User: A phenylalanine offers its ring from a loop of copper resistance protein C, from Skermanella aerolata. What surrounds it, and how does a nanobody meet that site?

The target is: MRGWIMALGLLAMIGLTGQAEAHAKLREASPAEGIVKSAPAEVIVTFTEALEPKFSKIEVTDSKGQRVDQGTAQAVPGEPARLAVALKPLAAGTYKVTWRVVSVDTHRSEGSYQFTVAP

The starting nanobody is: QVQLQESGGGLVQPGGSLRLSCAASGSISNVDSFGWYRQAPGKQREPVAISFGPDDTKYAEPVKGRFTISRDNAQNKVYLQMNSLKPEDTAVYYCWLRLRGARPPSWGQGTQVTVSS

The predicted pose of the binder on its target:
Amino acid sequence: MRGWIMALGLLAMIGLTGQAEAHAKLREASPAEGIVKSAPAEVIVTFTEALEPKFSKIEVTDSKGQRVDQGTAQAVPGEPARLAVALKPLAAGTYKVTWRVVSVDTHRSEGSYQFTVAP
Amino acid sequence: QVQLQESGGGLVQPGGSLRLSCAASGSISNVDSFGWYRQAPGKQREPVAISFGPDDTKYAEPVKGRFTISRDNAQNKVYLQMNSLKPEDTAVYYCWLRLRGARPPSWGQGTQVTVSS
């Protein structure tokens, strides 16, 4: 009986979210989330949809919130769902990748993940 | 889906202004996002401006400070005010909008803008 009350609540919430829109989602990242053995020279992120790179951003910050990316993310030629951004030389530590993108179908999407450069 | 038709294009001298209009066939009060793209001869279509709401409007760098997008829900129209026009602004301009829940956006047929002496 208790689990059935939660199921009724879920049905009501699904009805209220029936207007959810498809968004570009992160499909693949290099470096991937987690620990990496050597400092990457760039971040490359691949999405589920083609992007408008001129309206899309990738930011990479260290544990103190300081930017370590080197400017504007660039489209990868021939790969419209893929953005790359160069990095400054990275020390060992944890870094946050934040993305804010606009897809060619004019949806916006954002998210983040972390990677850690091992000592 | 609504149908869109642009107007207001034409020939203008460098430094001049044009106001493009985009008439929608139905209500646009439920717009999620809208904007303008352009395509110059021999180039790929590129975004000019996108609005996701009154506090979230993006402009391509070459047009910032010169172009302004707006809409009029009562008249079901979207606008692009283009000031300080340059020859590199020569293109076919397409309006588009996406109503909430729609995918993909609706596109207009395009209007030619030519900036030349």

Advisor: That is the target's Phe55, joined by Glu52, Lys54 and Asp105 in loops and by Val102, Thr106, His107 and Arg108 in strands. The nanobody meets them with its three CDR loops and part of its framework. Numbering is sequential along each chain, rather than an antibody scheme. All structures and effects of swaps here are inferred from computer predictions, not measured.

User: What does D56N do in the first trial?

Advisor: It is expected to reduce affinity. The binder's Asp56, in CDR2, forms a salt bridge with the target's Arg108. Asparagine has a similar shape but no charge, and the variant has no reliable pose, which suggests that the charge matters.

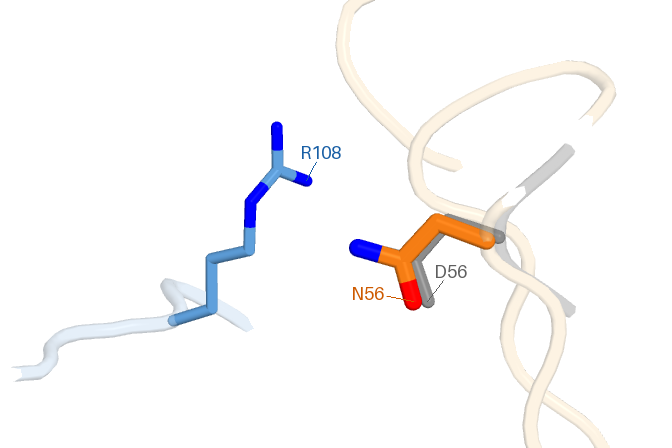
D56N near Arg108, with the old side chain in gray, the new one in orange and the target in blue. These views use one predicted model apiece and draw its polar contacts as dashes; the description keeps to bonds found in a majority of the models.

User: And P105H, in CDR3?

Advisor: Affinity is expected to fall here too. The binder's Pro105 only grazes the target's Asp105 and Thr106, and with histidine the complex becomes uncertain. Proline restricts the backbone, so it may serve to shape the loop.

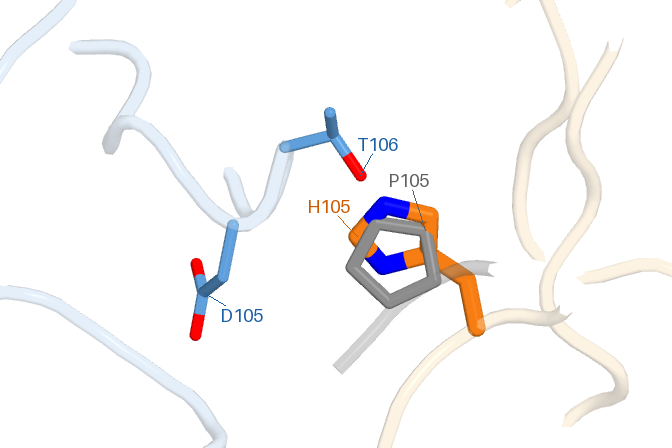
P105H beside the target's Asp105 and Thr106.

User: What about P104T, next door?

Advisor: This swap is expected to enhance affinity, and it is carried forward. The binder's Pro104 has no lasting contact, while threonine brushes the target's Asp105. Elsewhere, the binder's Ser33 gains a hydrogen bond to the target's Thr106 backbone, its Pro47 settles against the target's Lys54, and its Arg103 backbone bonds to the target's His107. A less constrained CDR3 may seat itself better.

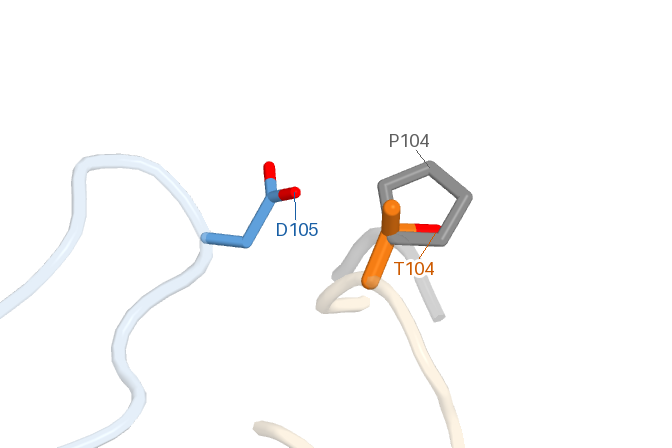
P104T with the target's Asp105.

User: With Thr104 in place, how does F34L fare?

Advisor: Predicted affinity is essentially unchanged, so the swap is not kept. Neither side chain at this CDR1 position makes steady contact with the target. The binder's Phe52 loses its packing against the target's His107, at no apparent cost.

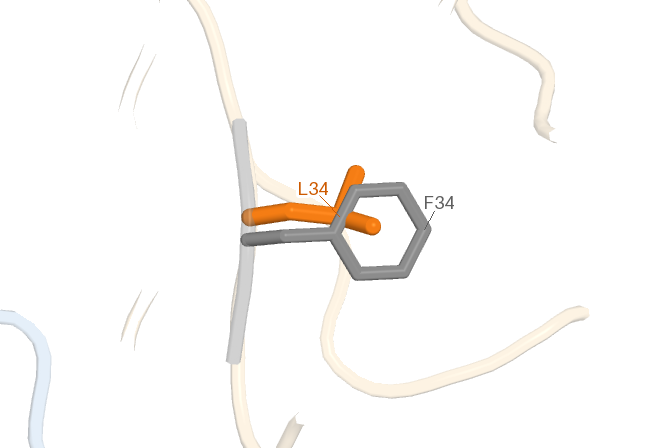
F34L, with no target residue near enough to draw.

User: And S33A, also in CDR1?

Advisor: It is expected to leave affinity about the same and is set aside. The binder's Ser33 hydrogen-bonds to the target's Thr106, including its backbone, whereas alanine only skims that residue. The binder's Phe52 again slips off the target's His107. The serine hydroxyl appears dispensable.

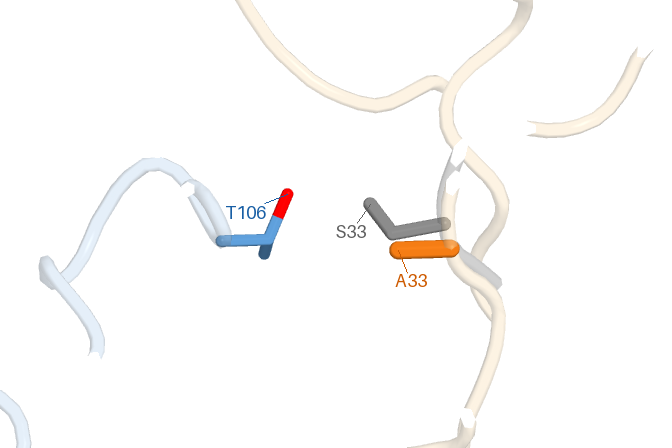
S33A next to the target's Thr106.

User: What happens with F52I/D56L/A102R?

Advisor: Together they are expected to reduce affinity sharply. The binder's Phe52, in CDR2, lies against the target's Val102, Thr106, His107 and Arg108, while its Ala102, in CDR3, just reaches the target's His107. The variant gives up that ring and the Asp56 salt bridge, adds a long cation, and finds no dependable pose. The blame cannot be divided among the swaps.

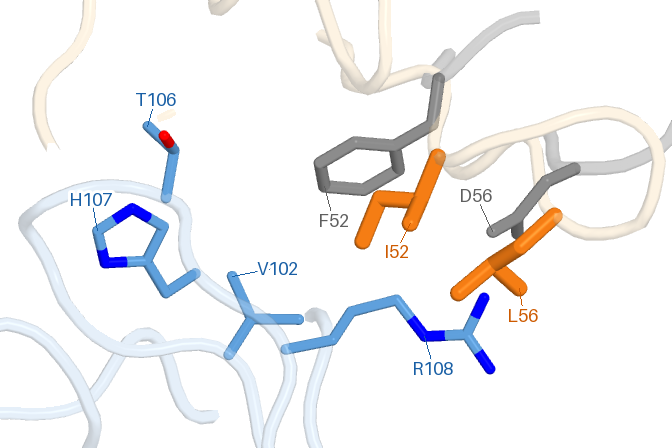
F52I and D56L with the target's Val102, Thr106, His107 and Arg108.

User: How about P105L?

Advisor: A reduction in affinity is expected. In the best design so far, the binder's Pro105 rests against the target's Asp105. Leucine, like histidine, leaves the pose unresolved, so proline's compact ring or backbone constraint probably matters more than a greasy surface.

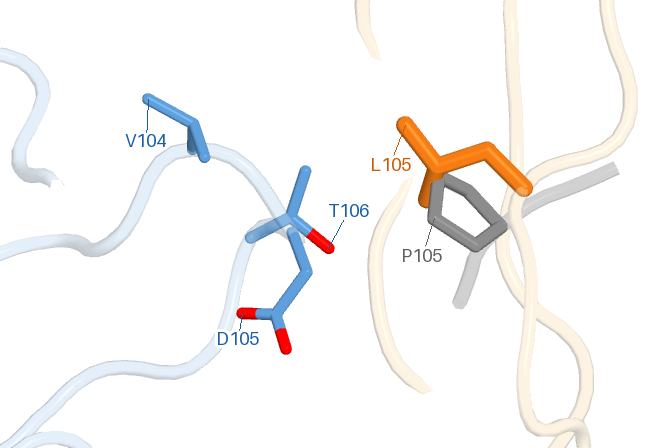
P105L near the target's Val104, Asp105 and Thr106.

User: What does R98K do?

Advisor: It is expected to reduce affinity greatly. The binder's Arg98, in CDR3, hydrogen-bonds to the target's Asp105 and Thr106 backbone, makes a further bond to Thr106 and lies against His107. With lysine, no convincing complex emerges. The charge survives, but a single amine probably cannot replace arginine's flat guanidinium group and its spread of hydrogen-bond donors.

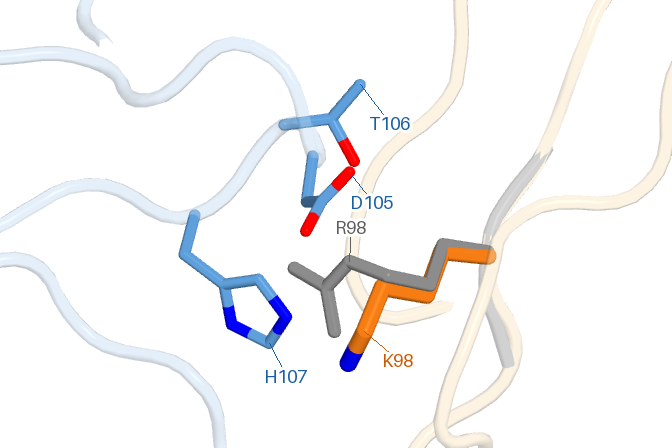
R98K laid onto the earlier design's pose, with the target's Asp105, Thr106 and His107.

User: And D56K?

Advisor: A large loss of affinity is expected, and the pose is uncertain. Lysine would put a positive charge where the binder's aspartate pairs with the target's Arg108. Neutral asparagine does harm and lysine does more, which fits a lost attraction compounded by repulsion.

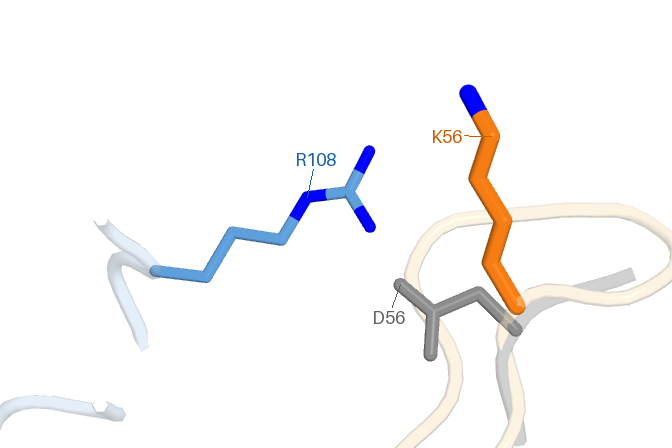
D56K beside the target's Arg108.

User: What comes of F52Y?

Advisor: The added hydroxyl is expected to reduce affinity. The binder's Tyr52 hydrogen-bonds to the target's Thr106 backbone and still leans on Arg108, but loses phenylalanine's packing on Val102, Thr106 and His107. The binder's Ser33 and Arg98 also lose bonds to the target's backbone, at Thr106 and Asp105 respectively, and its Pro47 leaves the target's Lys54. The new bond seems to come at the price of a poorer fit.

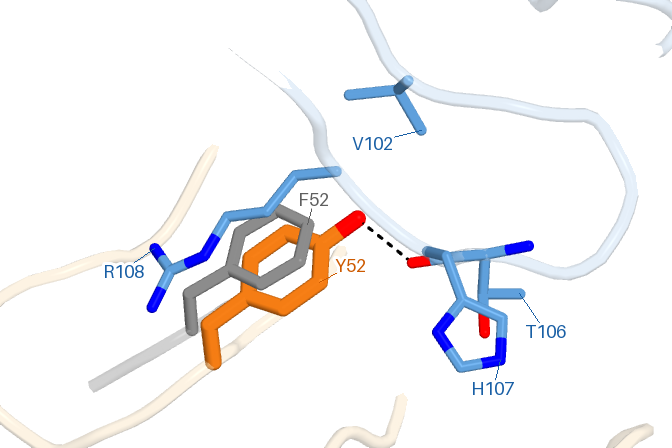
F52Y among the target's Val102, Thr106, His107 and Arg108.

User: And F52M at the same position?

Advisor: Methionine is expected to reduce affinity severely, and it yields no trustworthy pose. It is hydrophobic but slim and flexible, so it probably cannot replace the flat face that the binder's Phe52 spreads from the target's Val102 to Arg108.

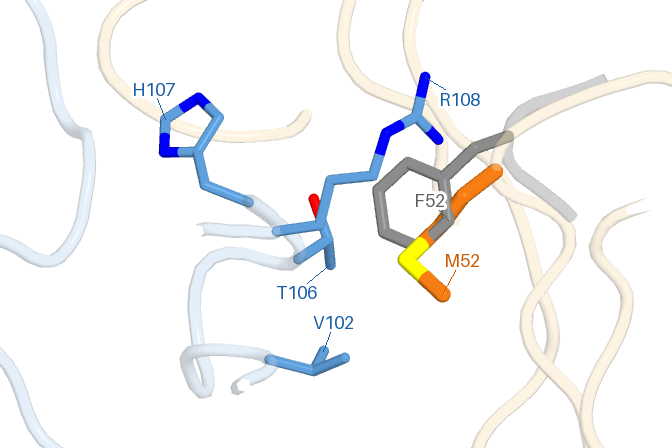
F52M with the target's Val102, Thr106, His107 and Arg108.

User: How does Y59F turn out?

Advisor: No real change in affinity is expected, and the best design so far stands. At this CDR2 position, either ring only grazes the target's Phe55, so the hydroxyl seems to add little.

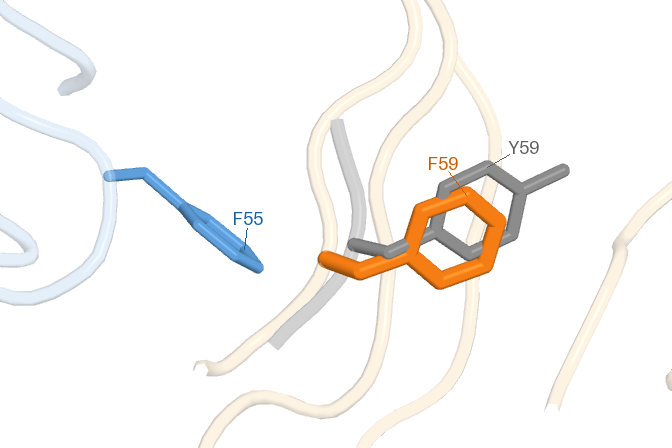
Y59F near the target's Phe55.

User: What about V31A/S33T/F34V, all in CDR1?

Advisor: Expected affinity drops steeply, and the binder cannot be placed with confidence. Of its original residues here, only Ser33 contacts the target steadily, by hydrogen bonds to Thr106. Branched threonine could crowd that spot, or shrinking Val31 and Phe34 could undermine the loop, but this trial cannot tell which.

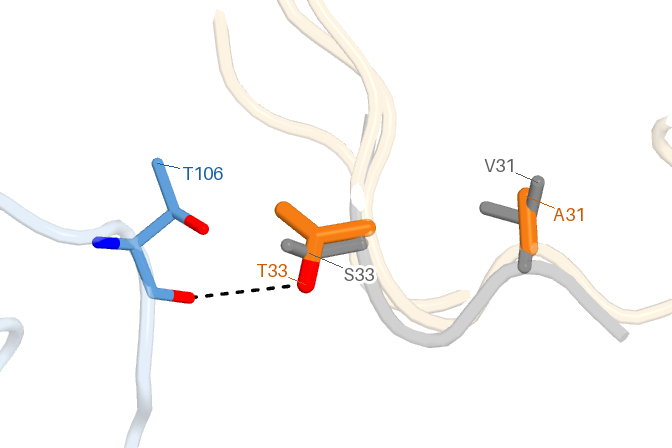
S33T and V31A with the target's Thr106.

User: And I50Y/F52I/K58R, in CDR2?

Advisor: This set is expected to reduce affinity markedly, leaving no reliable pose. The binder's Ile50 sits against the target's Phe55 and Thr106, and its Lys58 against the target's Phe55 and Val102. Enlarging both while removing the Phe52 ring may spoil the fit, though no swap can be singled out.

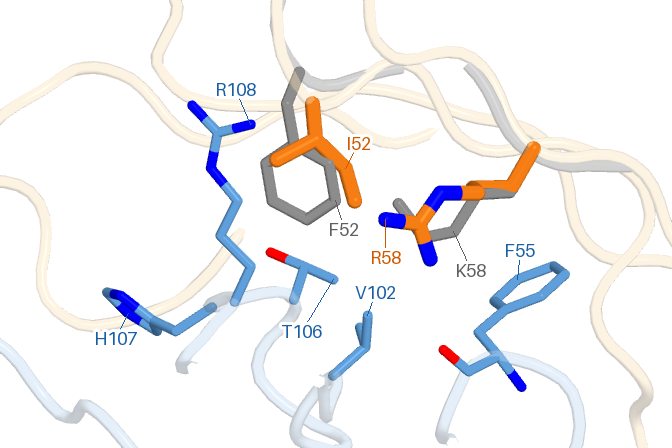
F52I and K58R laid onto the earlier design's pose, with the target's Phe55, Val102, Thr106, His107 and Arg108.

User: What does W96N do, in CDR3?

Advisor: It is expected to enhance affinity greatly, and it joins Thr104 in the best design so far. The binder's Trp96 presses on the target's Thr106, which asparagine hardly reaches. The binder also loses Ser33's bond to the target's Thr106 backbone, Tyr37's bond to the target's Glu52, and Phe52's packing on the target's His107. These contacts do not explain the gain; perhaps the bulky indole crowds the interface.

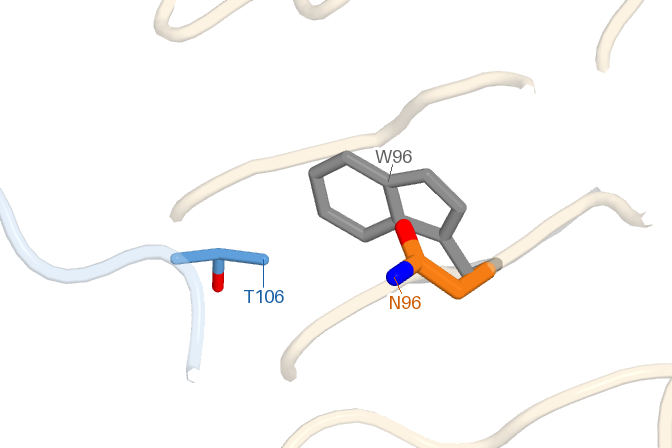
W96N beside the target's Thr106.

User: From there, how does F52R/R103W/T104D fare?

Advisor: The combination is expected to reduce affinity heavily, with no settled pose. Arginine replaces the binder's ring beside the target's Arg108, and aspartate replaces the threonine that brushes the target's Asp105, so both could bring like charges together. Tryptophan adds bulk where the binder's Arg103 backbone bonds to the target's His107. Any of these could contribute.

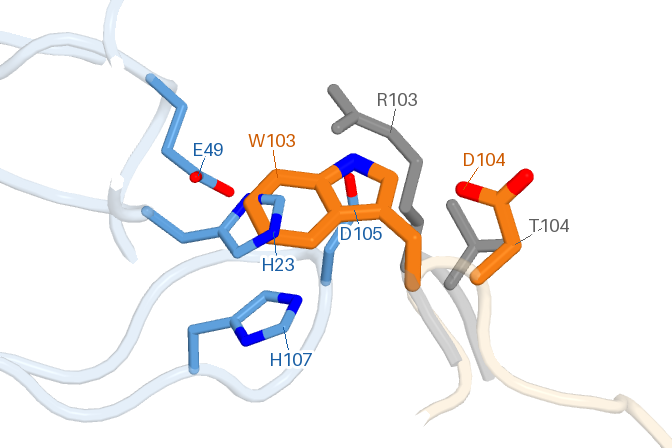
R103W and T104D laid onto the earlier design's pose, with the target's His23, Glu49, Asp105 and His107.

User: And S33A/F52W/K58I?

Advisor: These swaps are expected to enhance affinity, and all are kept. The binder's Ala33 trades serine's hydrogen bond for packing against the target's Thr106. Its Trp52 gives up packing on Thr106 but bonds to that residue's backbone and still covers Val102 and Arg108. Its Ile58 keeps contact with the target's Phe55, leaves Val102, and removes a positive charge near the target's Arg100. Elsewhere, the binder's Ala60 gains contact with Phe55, while its Ile50 and Pro105 lose contact with Thr106.

S33A alone makes little difference in an earlier design, so the larger ring or the relief of repulsion may be responsible, but neither is tested by itself.

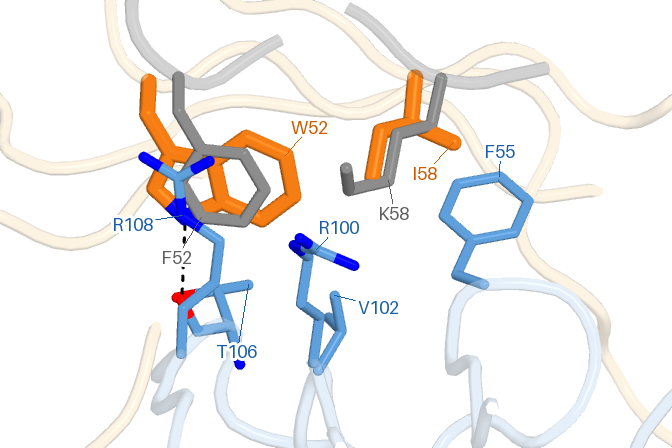
F52W and K58I with the target's Phe55, Arg100, Val102, Thr106 and Arg108.

User: Which design is best overall?

Advisor: The one carrying S33A/F52W/K58I/W96N/P104T. It has a confidently modelled interface and is expected to have much higher affinity than the start, though whether it really binds is unknown.

Its sequence is: QVQLQESGGGLVQPGGSLRLSCAASGSISNVDAFGWYRQAPGKQREPVAISWGPDDTIYAEPVKGRFTISRDNAQNKVYLQMNSLKPEDTAVYYCNLRLRGARTPSWGQGTQVTVSS

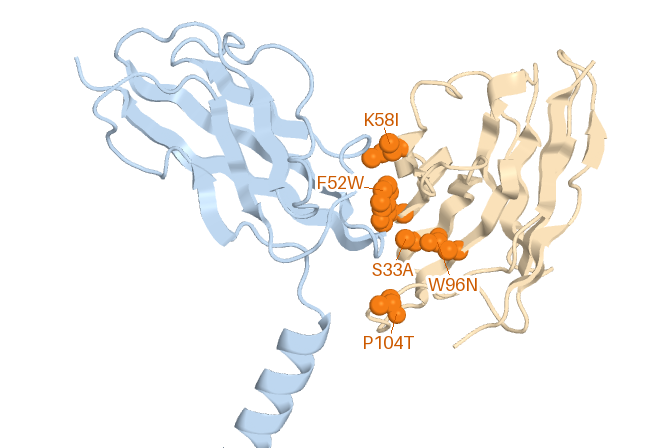
The final complex, with the target in pale blue, the binder in pale orange and the side chains that differ from the start as orange spheres.

User: So what does this target want from a binder?

Advisor: The predictions favor arginine at binder position 98, bonding to the target's Asp105 and Thr106 backbone, and aspartate at 56, pairing with the target's Arg108. At 52 they favor an aromatic ring that covers the target's Val102 and Arg108, either phenylalanine or, alongside its companion swaps, tryptophan.

In the best model, the target's Phe55 is surrounded by the binder's nonpolar Pro47, Ile50, Ile58 and Ala60, and the target's Lys54 pairs with the binder's Glu46. Around the target's Asp105 and Thr106, the binder does well with modest side chains: serine or alanine at 33, asparagine at 96, threonine at 104 and proline at 105.

The predictions argue against lysine at 98, asparagine or lysine at 56, methionine or tyrosine at 52, tryptophan at 96, and histidine or leucine at 105.